The target is U6 snRNA-associated Sm-like protein LSm5.

Target sequence: MSSTILPLELIDRCIGSRIWVIMKTGREFTGKLLGFDDYVNMVLEDVTEFETTAEGQKVTNLKQTLLNGNQICMLVPGGNGPDP

Starting nanobody, numbered sequentially along its chain: ELQLVESGGGLVQAGGSLTVSCAASGFTFSNYLMGWSRQAPGKERELVAGIFSDGGAYYADTVKGRFTISRDNAKNTLYLQMNSLKPEDTAMYYCARLGFIVRDGSWQPMYWGQGTQVTVSG

Computed backbone of the complex, before any changes:
């Protein structure tokens, strides 16, 4: 979509909802978006982290995490993480 | 099994109306950002509308005011009501699960169905 919608407006629509966050490094997170700042630093709760390693996918559960905005590539609203 | 199955396409005269729909299965439809894209022959695929889980809707400029996206989360169904159709709306229409790139807000289909053909005759 040729977008004239500001990225922060799209992210604001996700507050209170579960999202799947894809980092520039390839790490992925799912959780409920509690809030974010102007630099897109995000706080998620009820978090699952997915990391691809040489031995397979590593899954870590966290109560809460802060994601640095400069490391975030893509958001998937409603996403439960990578498909099995 | 994750599936998106579009239906409701057909032939319609210019100025007419048509609704296409999409049946979703294999995932929690009510949680996802969903949308419609289209591809005309010889053209690149264009995202025409998107809708958040709460019903907040967004449209490409080329269809704003003529198309209405909606969803029925209880039935796992996505709709696109197309009014005032023009020959340039002729395309294969695809239901899609969407994400977006944070830096520029560009919307990205992450998964899509087989499509339903809409043909608008002048």
């Amino acid at each position: 979509m040729s977008s004239t919608i500001l990225p922060l407006e799209l992210i604001d629509r996700c507050i209170g909802s579960r999202i799947w966050v894809i980092m520039k490094t390839g790490r992925e997170f799912t959780g409920k978006l509690l809030g974010f700042d102007d630099y897109v630093n995000m706080v998620l709760e009820d978090v699952t982290e997915f990391e691809t390693t040489a031995e397979g996918q590593k899954v870590t559960n966290l109560k809460q995490t802060l994601l640095n905005g400069n490391q975030i590539c893509m958001l998937v609203p409603g996403g439960n993480g990578p498909d099995p | 099994e994750l599936q998106l199955v579009e239906s409701g396409g057909g032939l319609v005269q210019a100025g007419g109306s048509l609704t296409v729909s999409c049946a979703a299965s294999g995932f929690t439809f009510s949680n996802y950002l969903m949308g419609w894209s289209r591809q005309a022959p010889g053209k690149e695929r264009e995202l025409v509308a998107g809708i958040f889980s709460d019903g907040g809707a967004y449209y490409a400029d080329t269809v704003k005011g003529r198309f209405t996206i909606s969803r029925d989360n209880a039935k796992n169904t996505l709709y696109l009501q197309m009014n005032s159709l023009k020959p340039e709306d002729t395309a294969m229409y695809y239901c899609a699960r969407l994400g977006f790139i944070v830096r520029d807000g560009s919307w990205q289909p992450m998964y899509w169905g087989q499509g339903t053909q809409v043909t608008v005759s002048g």

Every structure and binding outcome described here was predicted by computation, and none was measured.

## Variant 1: positions 101 and 105

Two edits in the binder's CDR3, I to N at position 101 and G to R at position 105, put this variant ahead of the starting design in the prediction. N101 packed against target M74, which isoleucine had only grazed, while R105 lay at the fringe of target L8, D38 and V40. The pose shifted, bringing binder L47 onto target I5 and binder Y58 onto target L6 and L10, although binder F100 left target L10. The gain may reflect this repositioning and could not be assigned to either edit. Both were kept, and the variant became the reference, the best design so far.

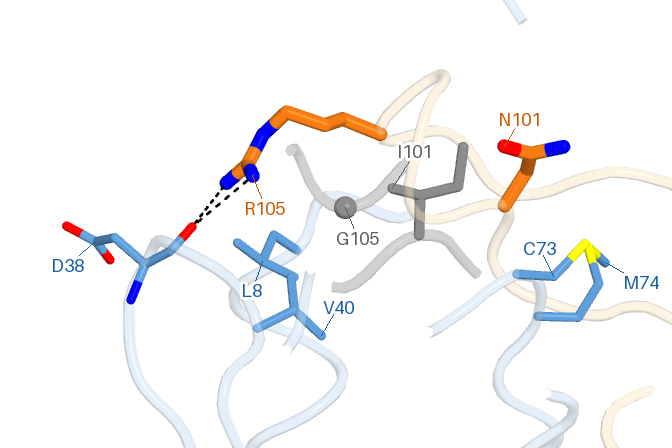
I to N at position 101 and G to R at position 105 near target L8, D38, V40 and M74, with the old binder laid onto the new pose (old side chains gray, new ones orange, target residues blue). Each close-up shows one of several predicted models, with close polar atoms joined by dashes; the text counts only contacts that most of the models share.

## Variant 2: positions 58 and 99

Computed binding went down with Y to G at position 58 and G to F at position 99. In CDR2, Y58 had packed against target I5, L6 and L10 and hydrogen-bonded to target R13, and glycine preserved almost none of this. F99 reached target M74, but binder N101 lost its contact there. The missing tyrosine was a plausible cause, though not an isolated one, and the reference stood.

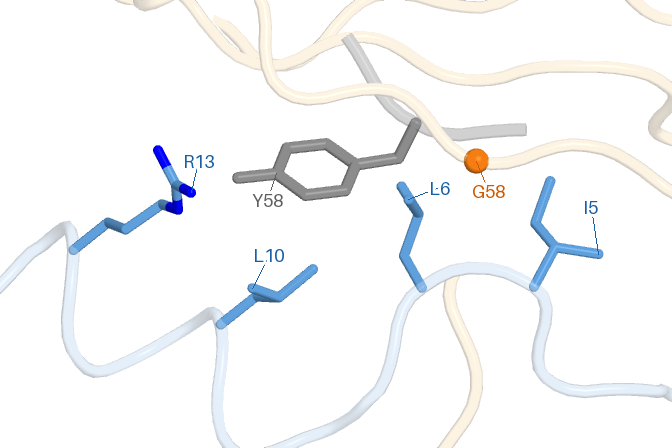
Y to G at position 58, with target I5, L6, L10 and R13.

## Variant 3: position 31

A single CDR1 edit, N to I at position 31, was favored by the calculation. Asparagine had touched target G78 and hydrogen-bonded to target N80. Isoleucine gave up that bond but lay along target G78, G79 and N80, suggesting that broader packing on this loop outweighed the polar contact. This variant became the reference.

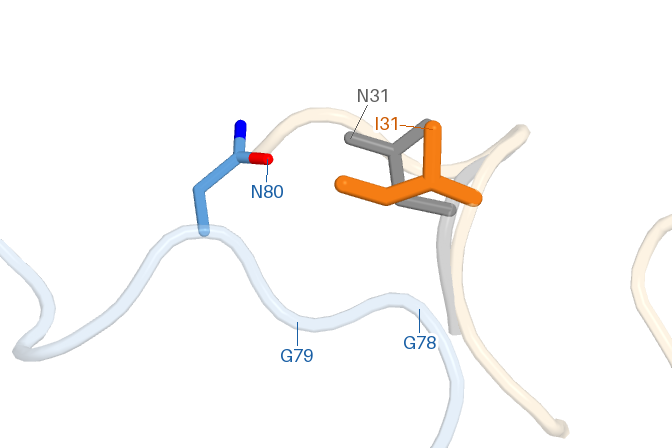
N to I at position 31, with target G78, G79 and N80.

## Variant 4: positions 31 and 52

The pairing of I to T at position 31 with F to Q at position 52 came out ahead in the prediction. T31 covered less of the loop but both packed against target G78 and hydrogen-bonded to its backbone. In CDR2, F52 had rested on target R13 and P77, whereas Q52 met target L10 and hydrogen-bonded to R13. Binder L33 also moved from target P77 to L10. Exposed backbone and arginine are natural partners for polar side chains, so either edit may have helped. Both entered the reference.

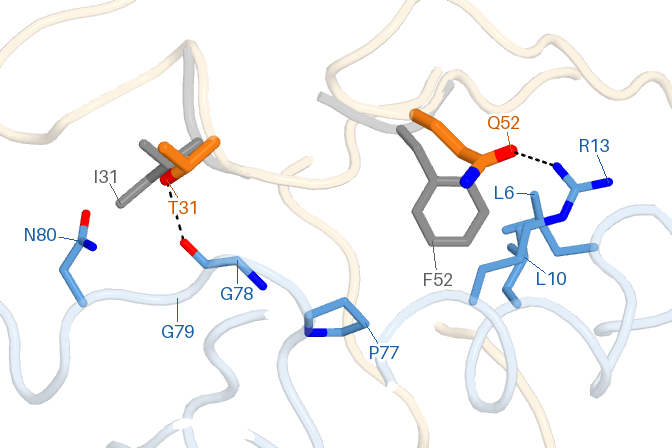
I to T at position 31 and F to Q at position 52, with target L10, R13, P77 and G78.

## Variant 5: positions 32 and 107

With Y to F at position 32 and W to L at position 107, computed binding fell sharply. F32, lacking the hydroxyl, lost the hydrogen bond to the backbone of target N80, along with contact with target W20. W107 had packed against target L6, L10, I11 and P77 and bonded to the backbone of target L6 and P7, but leucine only brushed L10. The pose shifted, and neither edit was kept.

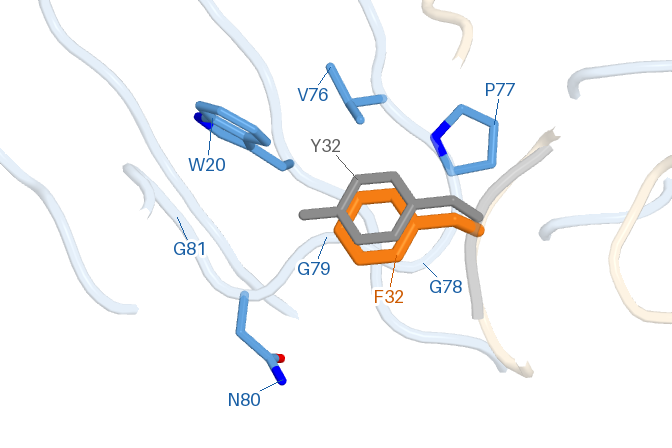
Y to F at position 32, with target W20, V76, G79 and N80.

## Variant 6: positions 101 and 105

The edits N to Y at position 101 and R to K at position 105 left computed binding about level. Tyrosine packed against target M74 as asparagine had, and lysine, like arginine, remained peripheral. Elsewhere, gains such as binder M110 meeting target W20 may have offset losses such as the bond from binder Q52 to target R13. The reference was unchanged.

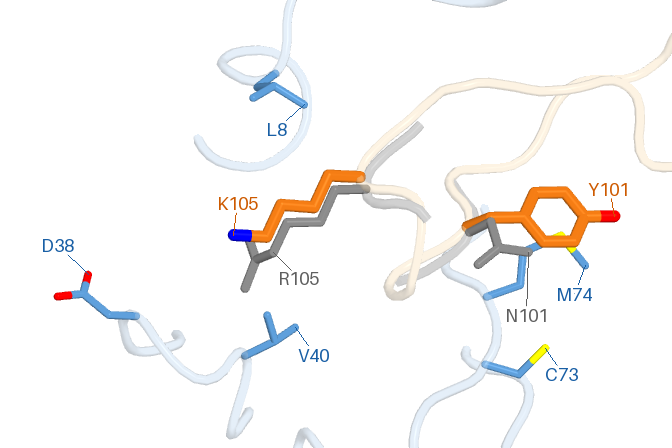
N to Y at position 101 and R to K at position 105, with target L8, D38, V40 and M74.

## Variant 7: positions 31 and 58

The calculation strongly disfavored T to Q at position 31 combined with Y to G at position 58. Q31 hydrogen-bonded to target N80 instead of the G78 backbone. Glycine removed the tyrosine's packing on target L6, P7 and L10 and its bond to target R13, and binder Q52 also lost its bond to that arginine. As in variant 2, the result pointed to a need for the ring at position 58 without isolating it.

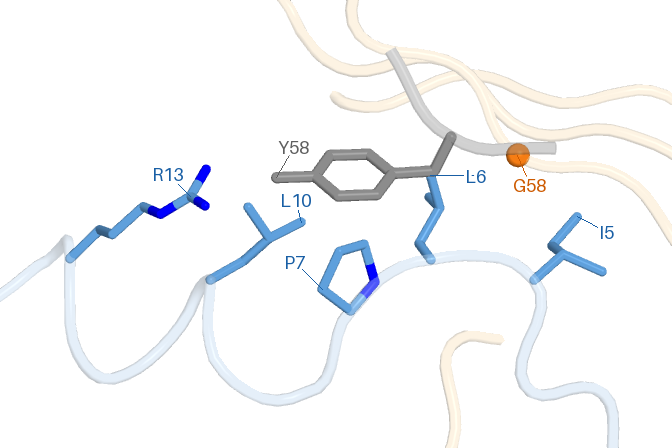
Y to G at position 58, with target L6, P7, L10 and R13.

## Variant 8: positions 31 and 107

This variant carried T to N at position 31 and W to F at position 107, and came out far behind the reference in the prediction. N31 still packed against target G78 and bonded to its backbone. F107, smaller than tryptophan and without its ring NH, retained only target L10. In the shifted pose, binder Y58 lost target L10 and R13. The contacts implicated position 107 more, although asparagine at 31 had already been bettered in variant 3.

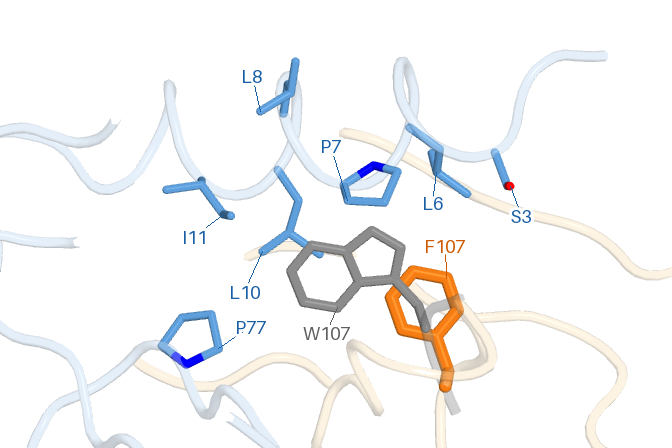
W to F at position 107, with target L6, P7, L10, I11 and P77.

## Variant 9: positions 31 and 100

Combining T to N at position 31 with F to L at position 100 lowered computed binding greatly. N31 preserved the contacts with target G78. L100 kept the backbone hydrogen bond and packing with target L75 but traded target L8 and I11 for L10. The pose moved, and binder Y58 came away from target L6 and L10. Leucine may fill the space between the target's helix and strand less well than an aromatic ring.

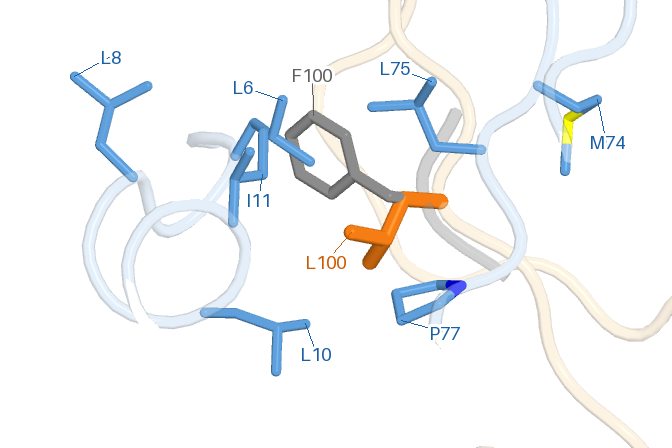
F to L at position 100, with target L8, L10, I11 and L75.

## Variant 10: position 28

The prediction was essentially unchanged by T to S at position 28. Threonine had hydrogen-bonded to target N80, which serine scarcely reached, so this CDR1 bond appeared to contribute little. The reference retained T28.

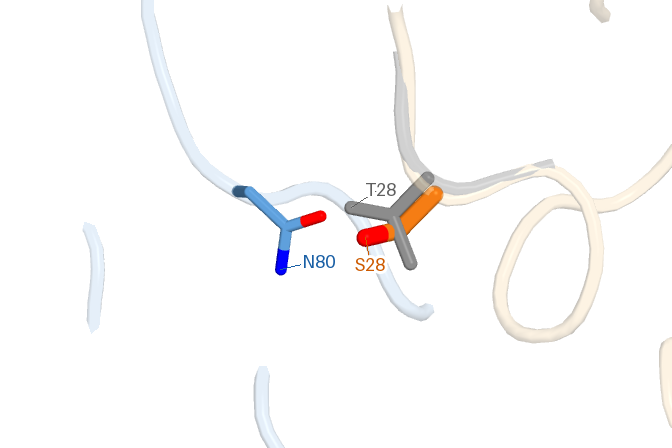
T to S at position 28, with target N80.

## Variant 11: positions 59 and 100

Together, Y to E at position 59 and F to N at position 100 were heavily disfavored by the calculation. No reliable pose emerged, so new contacts could not be read. Y59 had only skimmed target I5, while F100 had sat among target L8, I11 and L75. Placing a polar amide in that hydrophobic patch was the likelier cause.

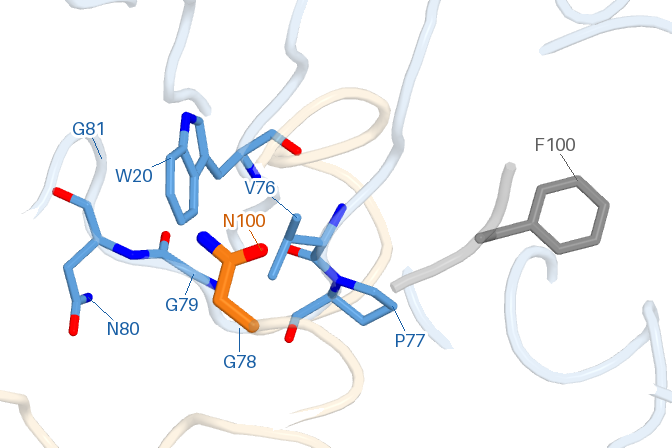
F to N at position 100, laid onto the reference pose, with target W20 and V76 through G81.

## Variant 12: positions 32 and 105

Computed binding dropped steeply after Y to F at position 32 and R to N at position 105. F32 stayed on target V76 and G79 but again lost target W20 and the bond to the N80 backbone. N105 gained contact with target P7, while binder W107 lost its bond to target L6. Taken with variant 5, this suggested a role for the tyrosine hydroxyl, though both variants carried a second edit.

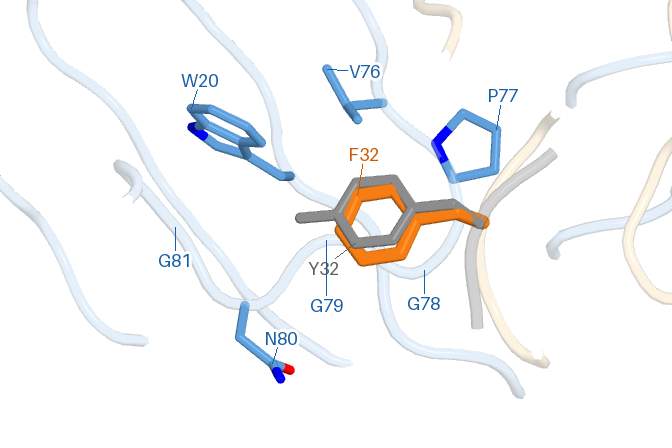
Y to F at position 32, with target W20, V76, G79 and N80.

## Variant 13: positions 107 and 108

A variant with W to F at position 107 and Q to S at position 108 came out behind in the prediction. F107 packed against target M1, I5 and L10 in a shifted pose, without tryptophan's hydrogen bonds. S108 settled against target M74, which glutamine had hardly met. The setback was smaller than in variant 8, possibly because of the different accompanying edit.

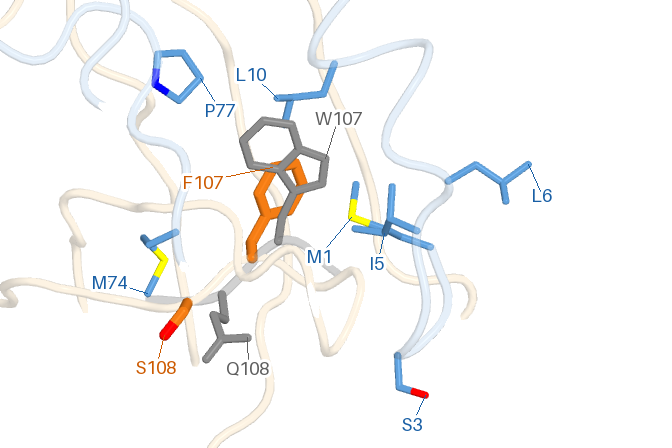
W to F at position 107 and Q to S at position 108, with target M1, I5, L10 and M74.

## Variant 14: positions 33 and 100

Introducing L to W at position 33 and F to W at position 100 sent computed binding far down. L33 had packed against target L6 and L10, whereas W33 found no stable contact. W100 kept target L8 but lost target I11 and L75, including the backbone bond. The pose shifted and binder V102 also left target L75, suggesting that one or both rings were too large.

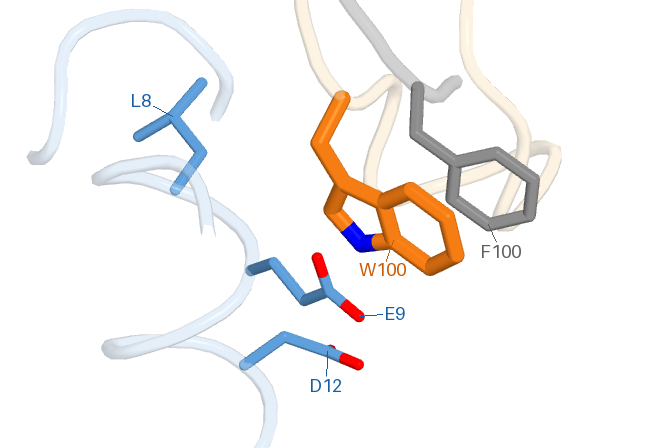
F to W at position 100, with the old binder laid onto the new pose and target L8, E9 and D12 drawn.

## Variant 15: positions 100 and 107

The prediction placed F to E at position 100 with W to Y at position 107 far behind the reference. The complex could not be modelled with confidence. Both original rings had lain on hydrophobic surface around target I11, where a carboxylate would probably be costly to bury and tyrosine might not reproduce tryptophan's fit.

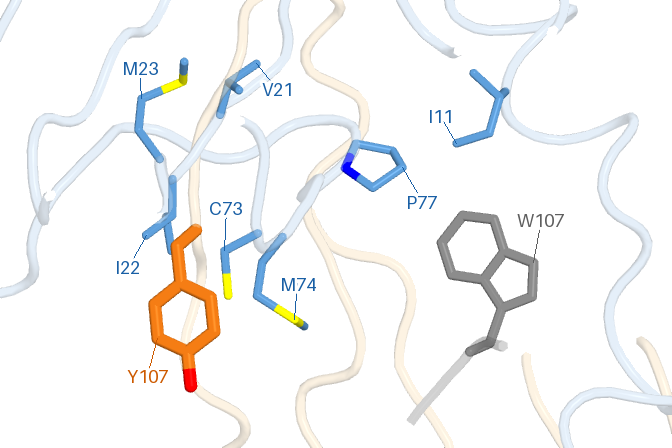
W to Y at position 107, laid onto the reference pose, with target I11, I22, M74 and P77.

## Variant 16: position 99

On its own, G to H at position 99 was strongly disfavored by the calculation. Glycine had made only glancing contact with target M74 and L75, and the variant gave no dependable pose, so contacts did not explain the result. Glycine may provide room or a backbone shape that helps seat the neighboring binder F100.

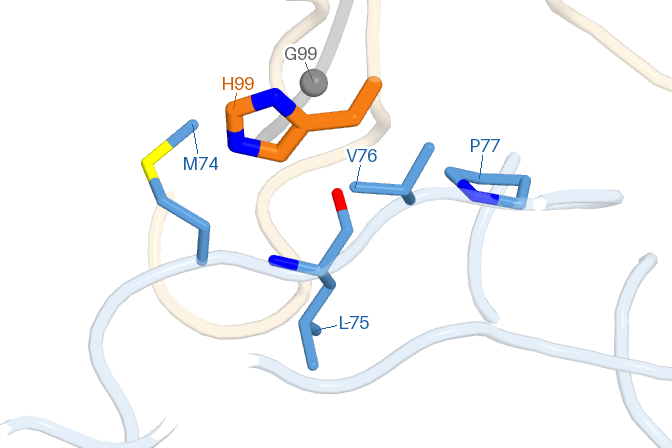
G to H at position 99, laid onto the reference pose, with target M74 through P77.

## Variant 17: positions 31 and 110

The edits T to N at position 31 and M to V at position 110 produced a large fall in computed binding. N31 maintained the contacts with target G78, while the shorter V110 held target M74 but lost V76. Binder Y32 left target W20, and binder W107 lost its bond to target L6. Methionine's reach may matter, but these modest changes did not fully explain the size of the fall.

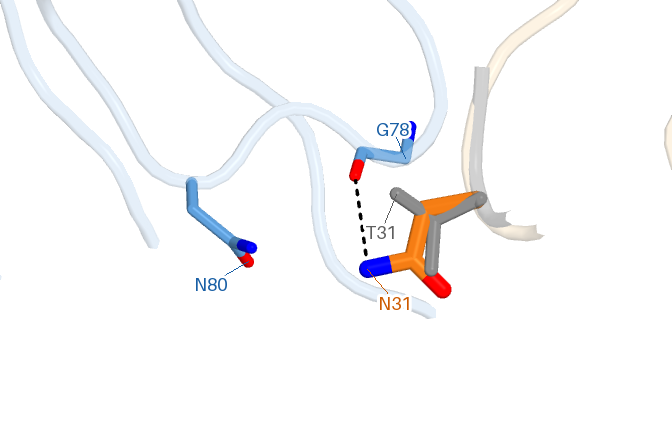
T to N at position 31, with target G78 and N80.

## Variant 18: positions 32 and 99

With Y to Q at position 32 and G to I at position 99, the design came out far behind in the prediction. Q32 bonded to the backbone of target G78 but lost the ring's packing on target W20, V76 and G79. I99 covered target M74 and V76, apparently displacing binder M110 from the former, and the salt bridge between binder R97 and target D83 disappeared. Either edit could have been responsible.

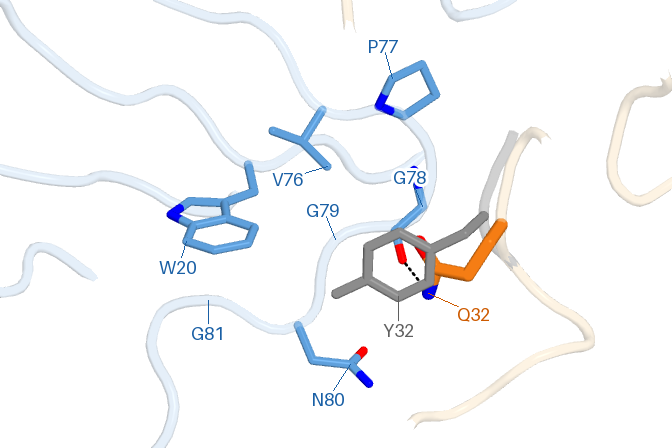
Y to Q at position 32, with target W20, V76, G78 and N80.

## Variant 19: positions 52 and 100

The calculation disfavored Q to K at position 52 with F to G at position 100 by a wide margin. No trustworthy pose was obtained. Glycine removed the ring that had contacted target L8, I11 and L75, and lysine would have put a positive charge near target R13, so both edits were plausible liabilities.

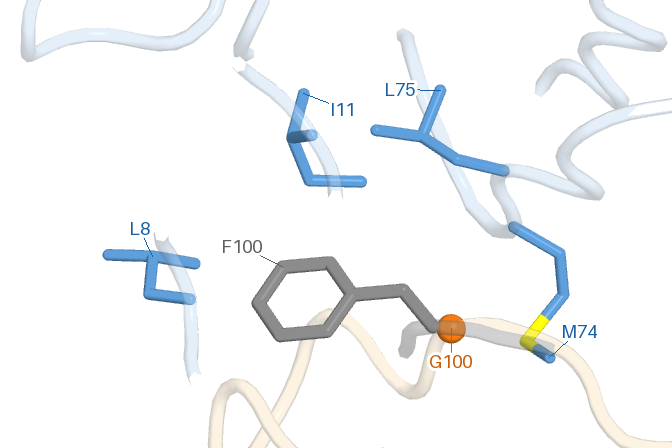
F to G at position 100, laid onto the reference pose, with target L8, I11, M74 and L75.

## Final design and target preferences

Variant 4 remained the best design, far ahead of the start in the prediction and with a confidently modelled interface. It differed from the start by N to T at position 31, F to Q at position 52, I to N at position 101 and G to R at position 105.

Final sequence: ELQLVESGGGLVQAGGSLTVSCAASGFTFSTYLMGWSRQAPGKERELVAGIQSDGGAYYADTVKGRFTISRDNAKNTLYLQMNSLKPEDTAMYYCARLGFNVRDRSWQPMYWGQGTQVTVSG

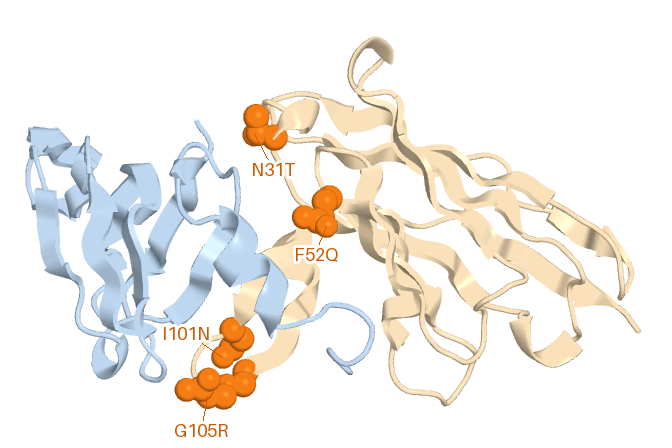
The final complex, with the target pale blue, the binder pale orange and side chains that differ from the start as orange spheres.

The predictions favored a hydrophobic CDR3 core secured by hydrogen bonds to the target's backbone. Binder F100 and V102 paired with the strand at target L75 and C73, binder W107 spanned target L6, L10, I11 and P77, and the long binder M110 reached target M74 and V76. Around this core, they favored side chains that both pack and hydrogen-bond: Y58 and Q52 at target L10 and R13, and Y32 and T31 along target G78 to N80. Binder L33 and L47 added hydrophobic contact near the target's N terminus, and binder R97 paired with target D83. Serine at position 28, and tyrosine at 101 together with lysine at 105, were tolerated.

The predictions argued against bulky replacements for G99, against smaller, polar or larger replacements for F100, and against trimming Y32, Y58, W107 or M110. Apart from histidine at position 99, these cautions came from paired edits, so they are firmest where losses recurred with different partners, as at positions 100 and 107.